The target is UPF0235 protein DCY48_00900 from a Candidatus Magasanikbacteria bacterium.

Target sequence: MQRISITVAPRSSTNTFVGLLPDGSVKIKLRAVPADGEANKALVSFLSKTWHVRKTDMRIISGFSSRKKILEIQDDTFSLDAALKLFQNKH

Starting nanobody, numbered sequentially along the chain: EVQLVESGGGLVQPGGSLRLSCAASGGRSSIDTWGWFRQAPGKEREFVAAILTDGDLIAYADSVKGRFTISADNSKNTAYLQMNSLKPEDTAVYYCAKVRRGAGFDWGQGTLVTVSS

Modelled complex:
């Protein structure tokens, strides 16, 4: 079980990884609007596709209405280091 | 378990172009994300570009933005990297990757790209 700090930028032109922020969070742009639940659904859907992790193995445990969120992943095969290498842009 | 075979590498002059291909075989599972990485002699393998198989996500390393274009053809189970305006700094072995469950990678064996006058 791993926990990941995420910073969401909603209302973007694309869904994409921006990079790792200085505070240790992963910045992600989402097309979704910031209405309750829509950004969270979009985030989980995007990461499920990108990291090949089942949606049912992911949940937001903090920051449901905040741009800063904590995601919990219950997939024993998951590697955060590997996941970040695929889209890593150092800033 | 999927096997990845890169092709299209070679020797090219600065300012030239190459198109790399990566064909996948042996896997049957849905494959959601393709990636390209590269490794220059004595350096760590570094990210170049990535795309979802549905074409929705494109990410590029800052060093290649505007010069490289990643694409995929799902009917051929193949990814491509179009490399334009090549520089000597692009010299590396280029590796194709596919994301497997849990964000791990299946890697190809690499194709050498040499950019030299």
């Amino acid at each position: 079980m791993q926990r990941i700090s995420i910073t969401v930028a909603p209302r973007s032109s694309t869904n994409t990884f921006v990079g790792l922020l200085p505070d240790g969070s992963v910045k992600i742009k989402l097309r979704a609007v910031p209405a309750d639940g829509e950004a969270n659904k979009a985030l989980v859907s995007f990461l499920s596709k990108t990291w090949h992790v089942r949606k049912t193995d992911m949940r937001i445990i903090s920051g449901f209405s905040s741009r800063k969120k904590i995601l919990e992943i219950q997939d024993d095969t998951f590697s955060l280091d590997a996941a970040l290498k695929l889209f890593q842009n150092k800033h | 378990e999927v096997q990845l075979v890169e092709s299209g590498g070679g020797l090219v002059q600065p300012g030239g172009s190459l198109r790399l291909s990566c064909a996948a075989s042996g896997g049957r599972s849905s494959i959601d994300t393709w990636g390209w990485f590269r490794q220059a002699p004595g350096k760590e393998r570094e990210f170049v570009a990535a795309i979802l198989t549905d074409g929705d996500l494109i990410a590029y390393a800052d060093s290649v933005k505007g010069r490289f274009t990643i694409s995929a053809d799902n009917s051929k189970n193949t990814a491509y990297l179009q490399m334009n305006s090549l520089k000597p700094e692009d010299t590396a072995v280029y590796y194709c990757a596919k994301v497997r469950r849990g964000a791990g990678f299946d890697w190809g064996q690499g194709t050498l790209v040499t950019v030299s006058s």

Every structure and binding outcome here is a prediction from modeling, not a measurement.

Q: The first swap is Ala103Val, in the nanobody's CDR3 loop. The alanine makes a backbone hydrogen bond with target Trp51 and nestles against Trp51, Phe78 and Ala83. Is this mutant predicted to bind more strongly than the parent sequence, our best design so far?

A: No, far more weakly, and the model cannot place it reliably. Valine's two extra methyl groups probably crowd a snug site.

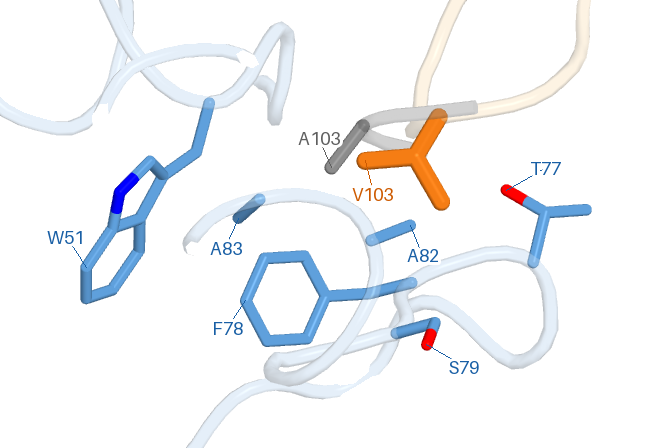
Ala103Val near target Trp51, Phe78 and Ala83, with the old side chain gray, the new one orange and target residues blue. These views use one predicted model apiece and draw its polar contacts as dashes; the text counts only contacts that most of the models share.

Q: Leu52Ile changes a CDR2 residue resting on target Lys49, and Gly104Arg changes a CDR3 residue grazing target Ala82. Would dropping this mutant mean missing a better predicted binder?

A: No, it is expected to bind about the same, so the parent sequence stays. Ile52 leans on target Phe46 and Thr50, Arg104 only brushes target Thr77, and binder Thr33 loses its hydrogen bond to the target's Thr50 backbone. Gains and losses may cancel.

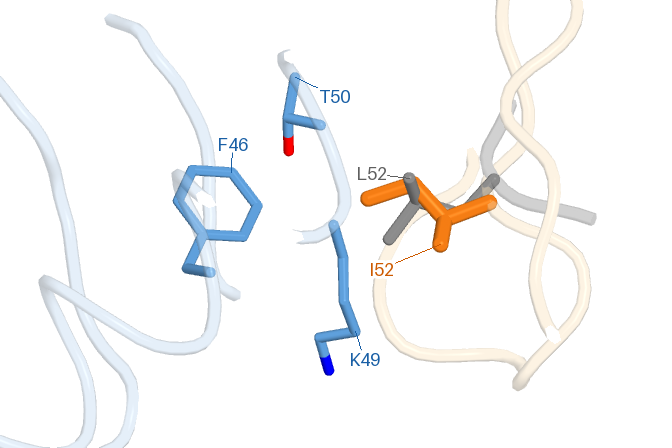
Leu52Ile beside target Phe46, Lys49 and Thr50.

Q: Asp54Val replaces CDR2's salt bridge partner for target Lys49, while Val99Ile alters a CDR3 residue lying against target Trp51 and Leu86. Is this a poorer binder in the model?

A: Yes, much poorer, with no dependable docking. The lost charge pair or the added bulk at 99 could be responsible.

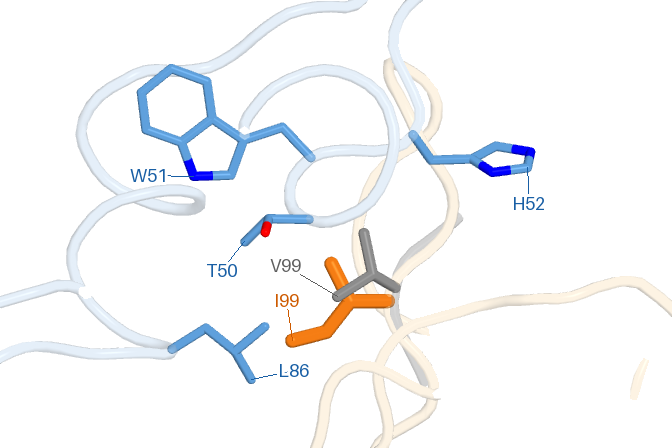
Val99Ile, overlaid on the parent's pose, near target Trp51 and Leu86.

Q: Ala103Phe puts a ring where the binder's alanine meets target Trp51, Phe78 and Ala83. Is predicted binding stronger?

A: No, far weaker, and no convincing complex forms. Aromatic neighbors can welcome another ring, but there seems to be no room here.

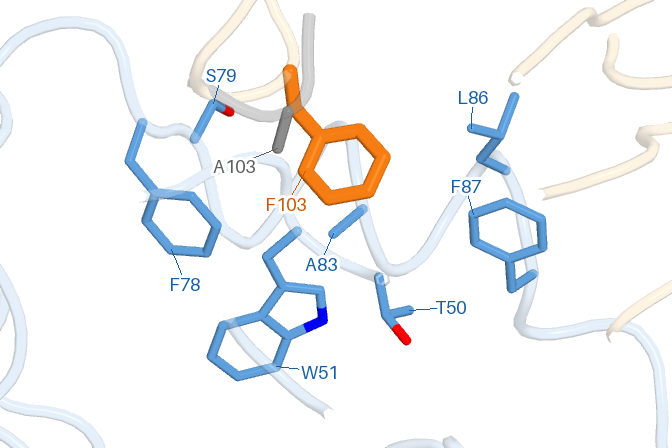
Ala103Phe among target Trp51, Phe78 and Ala83.

Q: Ala59Ile enlarges a CDR2 residue touching target Phe87. If we skip it, do we miss a predicted improvement?

A: No, modeled binding falls steeply and the pose becomes uncertain. Isoleucine branches right beside the backbone, which may be awkward at this spot.

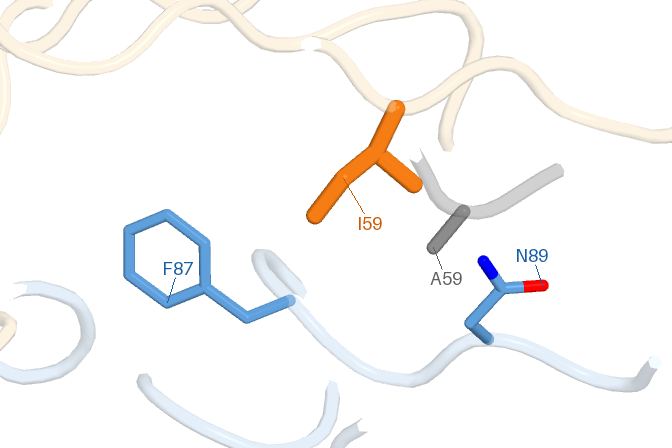
Ala59Ile near target Phe87 and Asn89.

Q: Gly102Thr changes a CDR3 glycine whose backbone hydrogen-bonds to the backbones of target His52 and Ser79. Is the mutant expected to be a poorer binder?

A: Yes, by a wide margin, with no trustworthy placement. Glycine's small size and flexibility probably let the two chains approach closely.

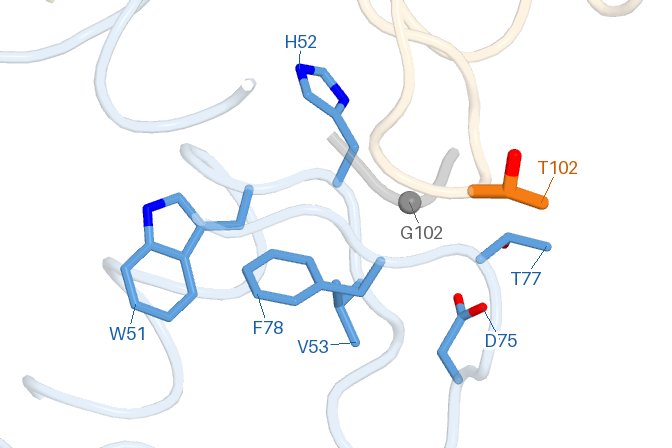
Gly102Thr near target Trp51, His52 and Phe78.

Q: Ala103Asp brings a negative charge to the binder position tucked against target Trp51, Phe78 and Ala83. Does the model make it a stronger binder?

A: No, a much weaker one, lacking a reliable pose. Besides being larger, aspartate would likely have to shed water in a nonpolar niche.

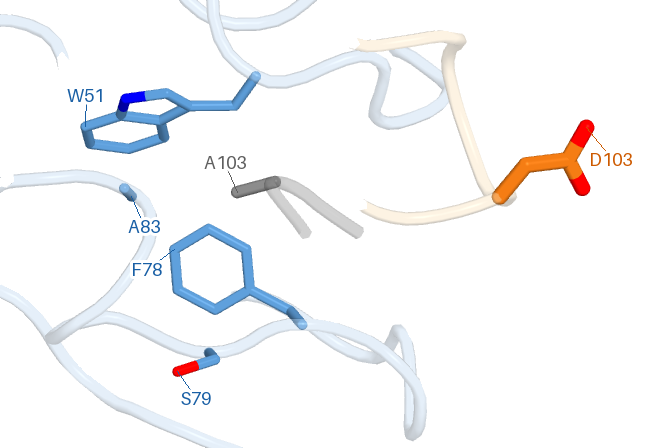
Ala103Asp, overlaid on the parent's pose, near target Trp51, Phe78 and Ala83.

Q: Ala103Leu offers the same target trio, Trp51, Phe78 and Ala83, a flexible hydrophobic side chain. Would leaving it out cost us a better predicted binder?

A: No, computed binding drops sharply, again without a credible complex. Valine, phenylalanine, aspartate and leucine differ in chemistry but all exceed alanine in size, so space is the likely limit.

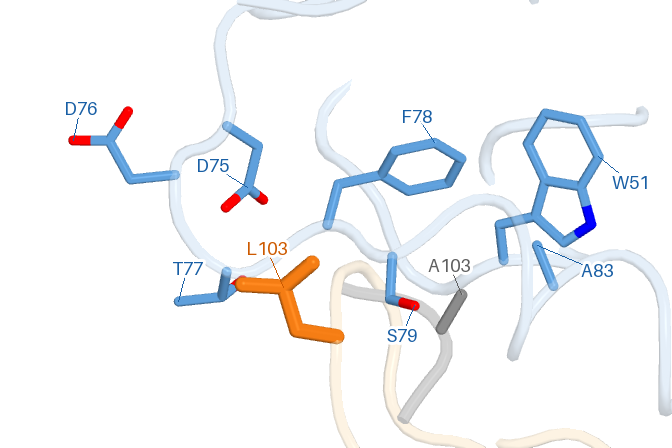
Ala103Leu, overlaid on the parent's pose, near target Trp51, Phe78 and Ala83.

Q: Thr33Asn changes a CDR1 residue that hydrogen-bonds to the target's Thr50 backbone and touches Leu86. Is predicted binding poorer?

A: Yes, far poorer, and the docking is unresolved. Asparagine can still hydrogen-bond, but its different reach and missing methyl group may spoil the fit.

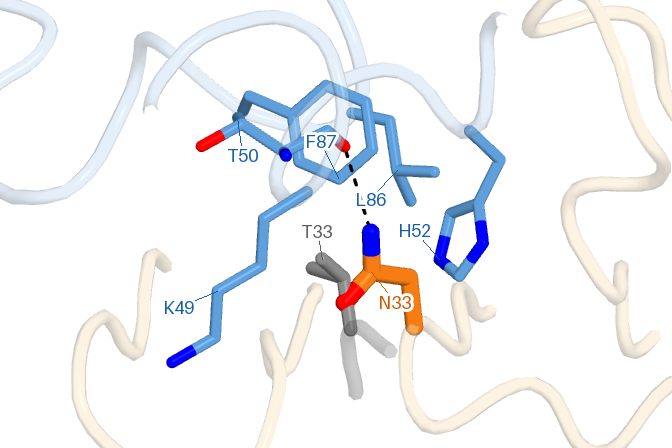
Thr33Asn near target Thr50 and Leu86.

Q: Phe105Leu trims a CDR3 residue that sits on target Ala82 and Leu86, both in a helix. Is this mutant predicted to be stronger?

A: Yes, and it becomes the parent sequence. Leu105 keeps only the Leu86 contact. Elsewhere, binder Asp56 gains a hydrogen bond to target Asn15, binder Arg101 no longer sits near the like charge of target Arg54, and binder Ala59 leaves target Phe87. The smaller side chain may let the nanobody settle more comfortably.

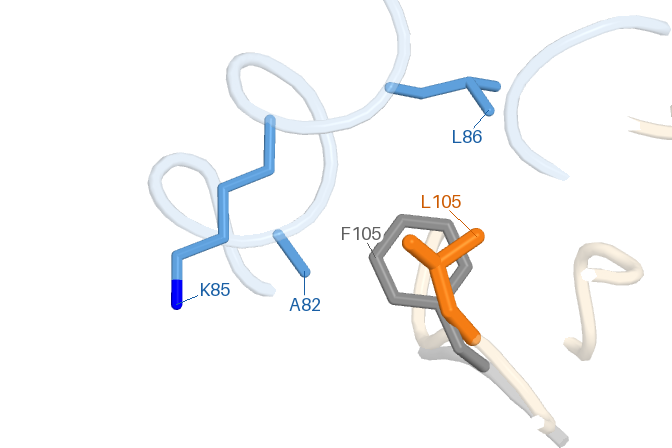
Phe105Leu beside target Ala82, Lys85 and Leu86.

Q: Arg101Tyr replaces the CDR3 arginine that forms a salt bridge with target Asp75. Would discarding it mean missing a predicted gain?

A: No, binding is expected to decline severely, and the model finds no firm pose. Tyrosine cannot supply the positive charge that Asp75 appears to favor.

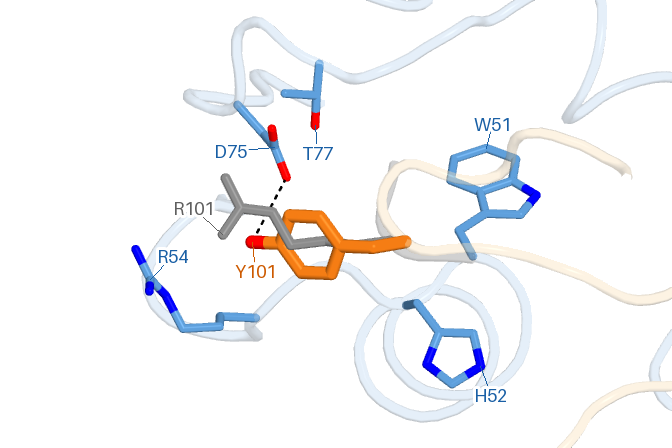
Arg101Tyr near target His52, Asp75 and Thr77.

Q: Leu57Phe enlarges a CDR2 residue contacting target Thr16, Phe46 and Phe87, and Arg100Ser shortens a CDR3 residue skimming target Trp51 and His52. Is the modeled binder poorer?

A: Yes, much poorer, with no secure docking. The ring may overfill its site, or Arg100 may matter more than its light contacts suggest.

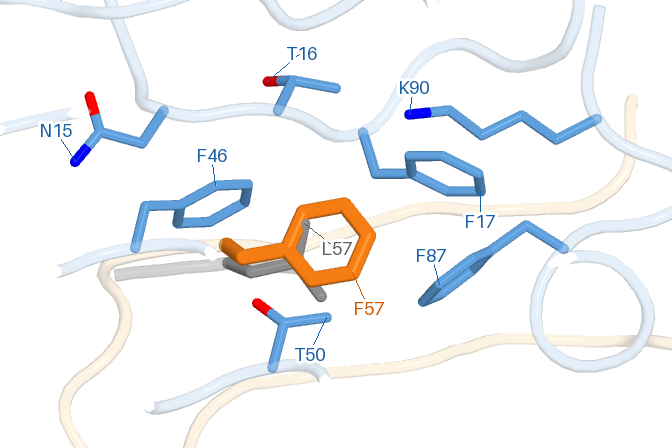
Leu57Phe among target Thr16, Phe46 and Phe87.

Q: Ala59Gln lengthens a CDR2 residue that now has no steady contact with the target. Is stronger binding predicted?

A: Yes, and this swap is carried forward. Gln59 lies against target Thr16 and hydrogen-bonds to the backbone of Phe17. Binder Asp56 adds a backbone hydrogen bond to target Asn15, while binder Leu57 lets go of Thr16. Unlike isoleucine, glutamine is slim near its base and has a polar tip, which seems to suit this target strand.

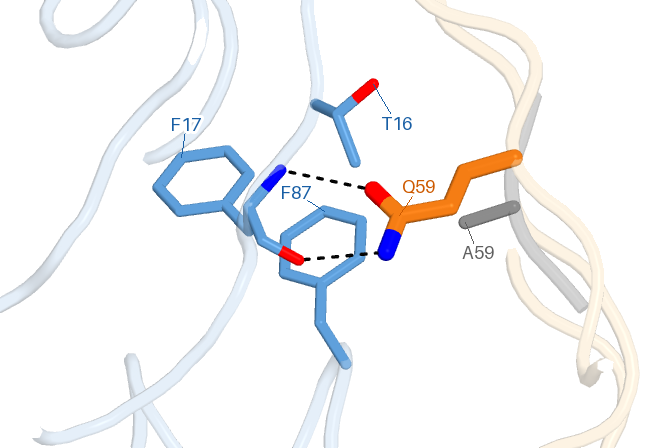
Ala59Gln beside target Thr16, Phe17 and Phe87.

Q: Leu52Ile returns, this time with Gly104His. Binder Leu52 now touches target Phe46 and Lys49, and Gly104 grazes target Ala82. Would dropping the pair mean missing a better predicted binder?

A: Yes, it binds better in the model, and both swaps join the parent sequence. Ile52 keeps the same partners, while His104 hydrogen-bonds to the target's Thr77 backbone and rests on Ala82. Binder Asp54 and Arg101 gain packing against target Lys49 and Thr77 respectively, though binder Thr33 loses its bond to target Thr50. Histidine's new contacts are a plausible cause, but neither swap is tested alone.

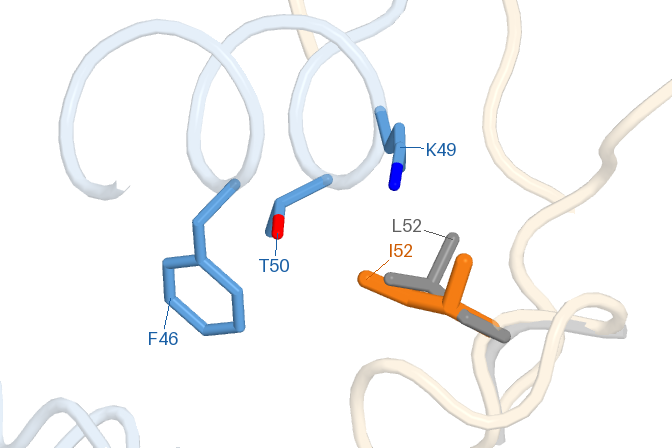
Leu52Ile near target Phe46, Lys49 and Thr50.

Q: Asp56Asn neutralizes a CDR2 residue that hydrogen-bonds to target Asn15 and forms salt bridges with Arg31 and Lys49. Arg100Asn accompanies it, at a binder position lightly touching target Trp51 and His52. Is predicted binding poorer?

A: Yes, far poorer. Asn56 only grazes target Asn15 and Lys49, and Asn100 remains peripheral, although binder Phe47 picks up target Gln88. Losing Asp56's polar network is the likelier cause, but the second swap may contribute.

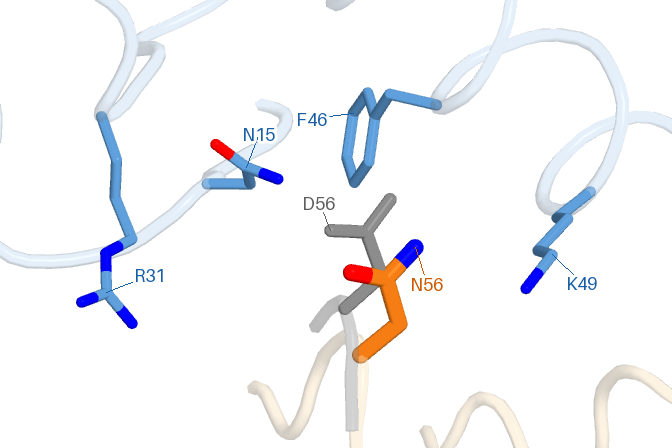
Asp56Asn near target Asn15, Arg31 and Lys49.

Q: Gln59Trp replaces the binder glutamine that touches target Thr16 and Phe87 and bonds to the Phe17 backbone. Val99His replaces the valine against target Trp51, His52 and Leu86. Is this mutant computed to be stronger?

A: No, much weaker, and its placement is unreliable. Either ring could crowd its site, and glutamine's amide is gone too.

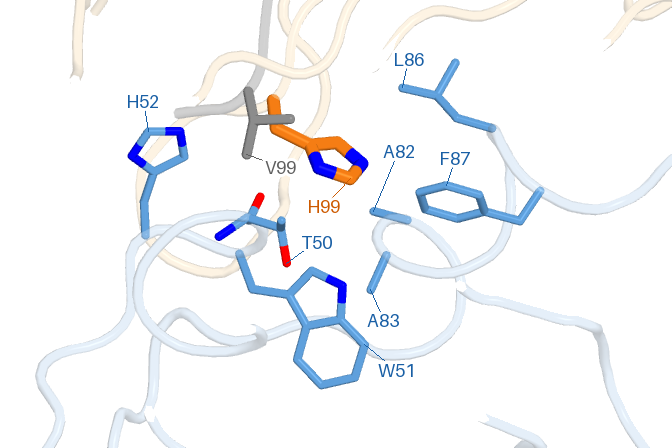
Val99His near target Trp51, His52 and Leu86.

Q: Arg101Gly removes the binder side chain that pairs with target Asp75 and touches Thr77. Gly102Ala adds a methyl where the binder's backbone bonds to target Trp51, His52 and Ser79. Would passing on this mutant forfeit a predicted improvement?

A: No, modeled binding declines. Gly101 merely brushes target Trp51 and His52. Ala102 keeps the bonds to those two and touches Phe78, but loses Ser79, while binder Ile31 gains a backbone bond to target His52. The lost salt bridge and Ser79 bond probably outweigh the gains, though the swaps cannot be separated.

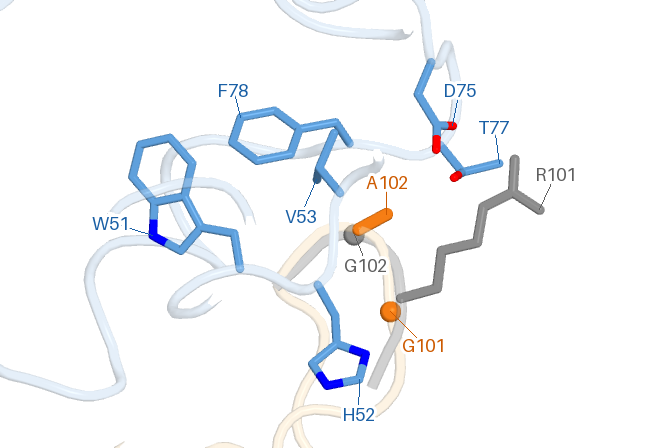
Arg101Gly and Gly102Ala near target Trp51, His52, Asp75 and Phe78.

The best design overall carries Leu52Ile, Ala59Gln, Gly104His and Phe105Leu. It is predicted to bind far better than the starting nanobody, with a confidently modeled interface.

Final sequence: EVQLVESGGGLVQPGGSLRLSCAASGGRSSIDTWGWFRQAPGKEREFVAAIITDGDLIQYADSVKGRFTISADNSKNTAYLQMNSLKPEDTAVYYCAKVRRGAHLDWGQGTLVTVSS

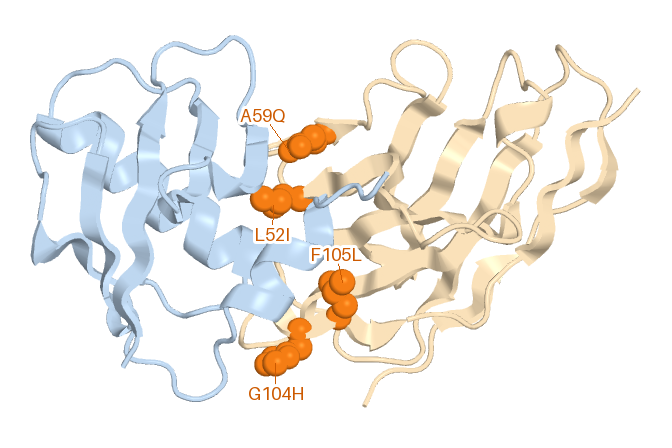
The final complex, with the target pale blue, the binder pale orange and the changed side chains as orange spheres.

So what does this target want? The predictions favor small residues at binder positions 102 and 103, where glycine and alanine let CDR3 bond backbone to backbone with target Trp51, His52 and Ser79. They favor modest hydrophobic side chains at binder 52, 57, 99 and 105, covering target Phe46, Trp51, Leu86 and Phe87 alongside the framework's Phe37 and Phe47.

Around that core, the models prefer matched charges: binder Asp54 and Asp56 facing target Lys49, Asp56 also facing Arg31, and binder Arg101 facing Asp75. Binder Thr33, Gln59 and His104 supply polar groups that reach the target's backbone. The predictions argue against enlarging position 103, placing threonine at 102, asparagine at 33 or isoleucine at 59, and giving up the salt bridges. Extra bulk at 57 or 99 also looks risky, though that evidence comes only from paired swaps.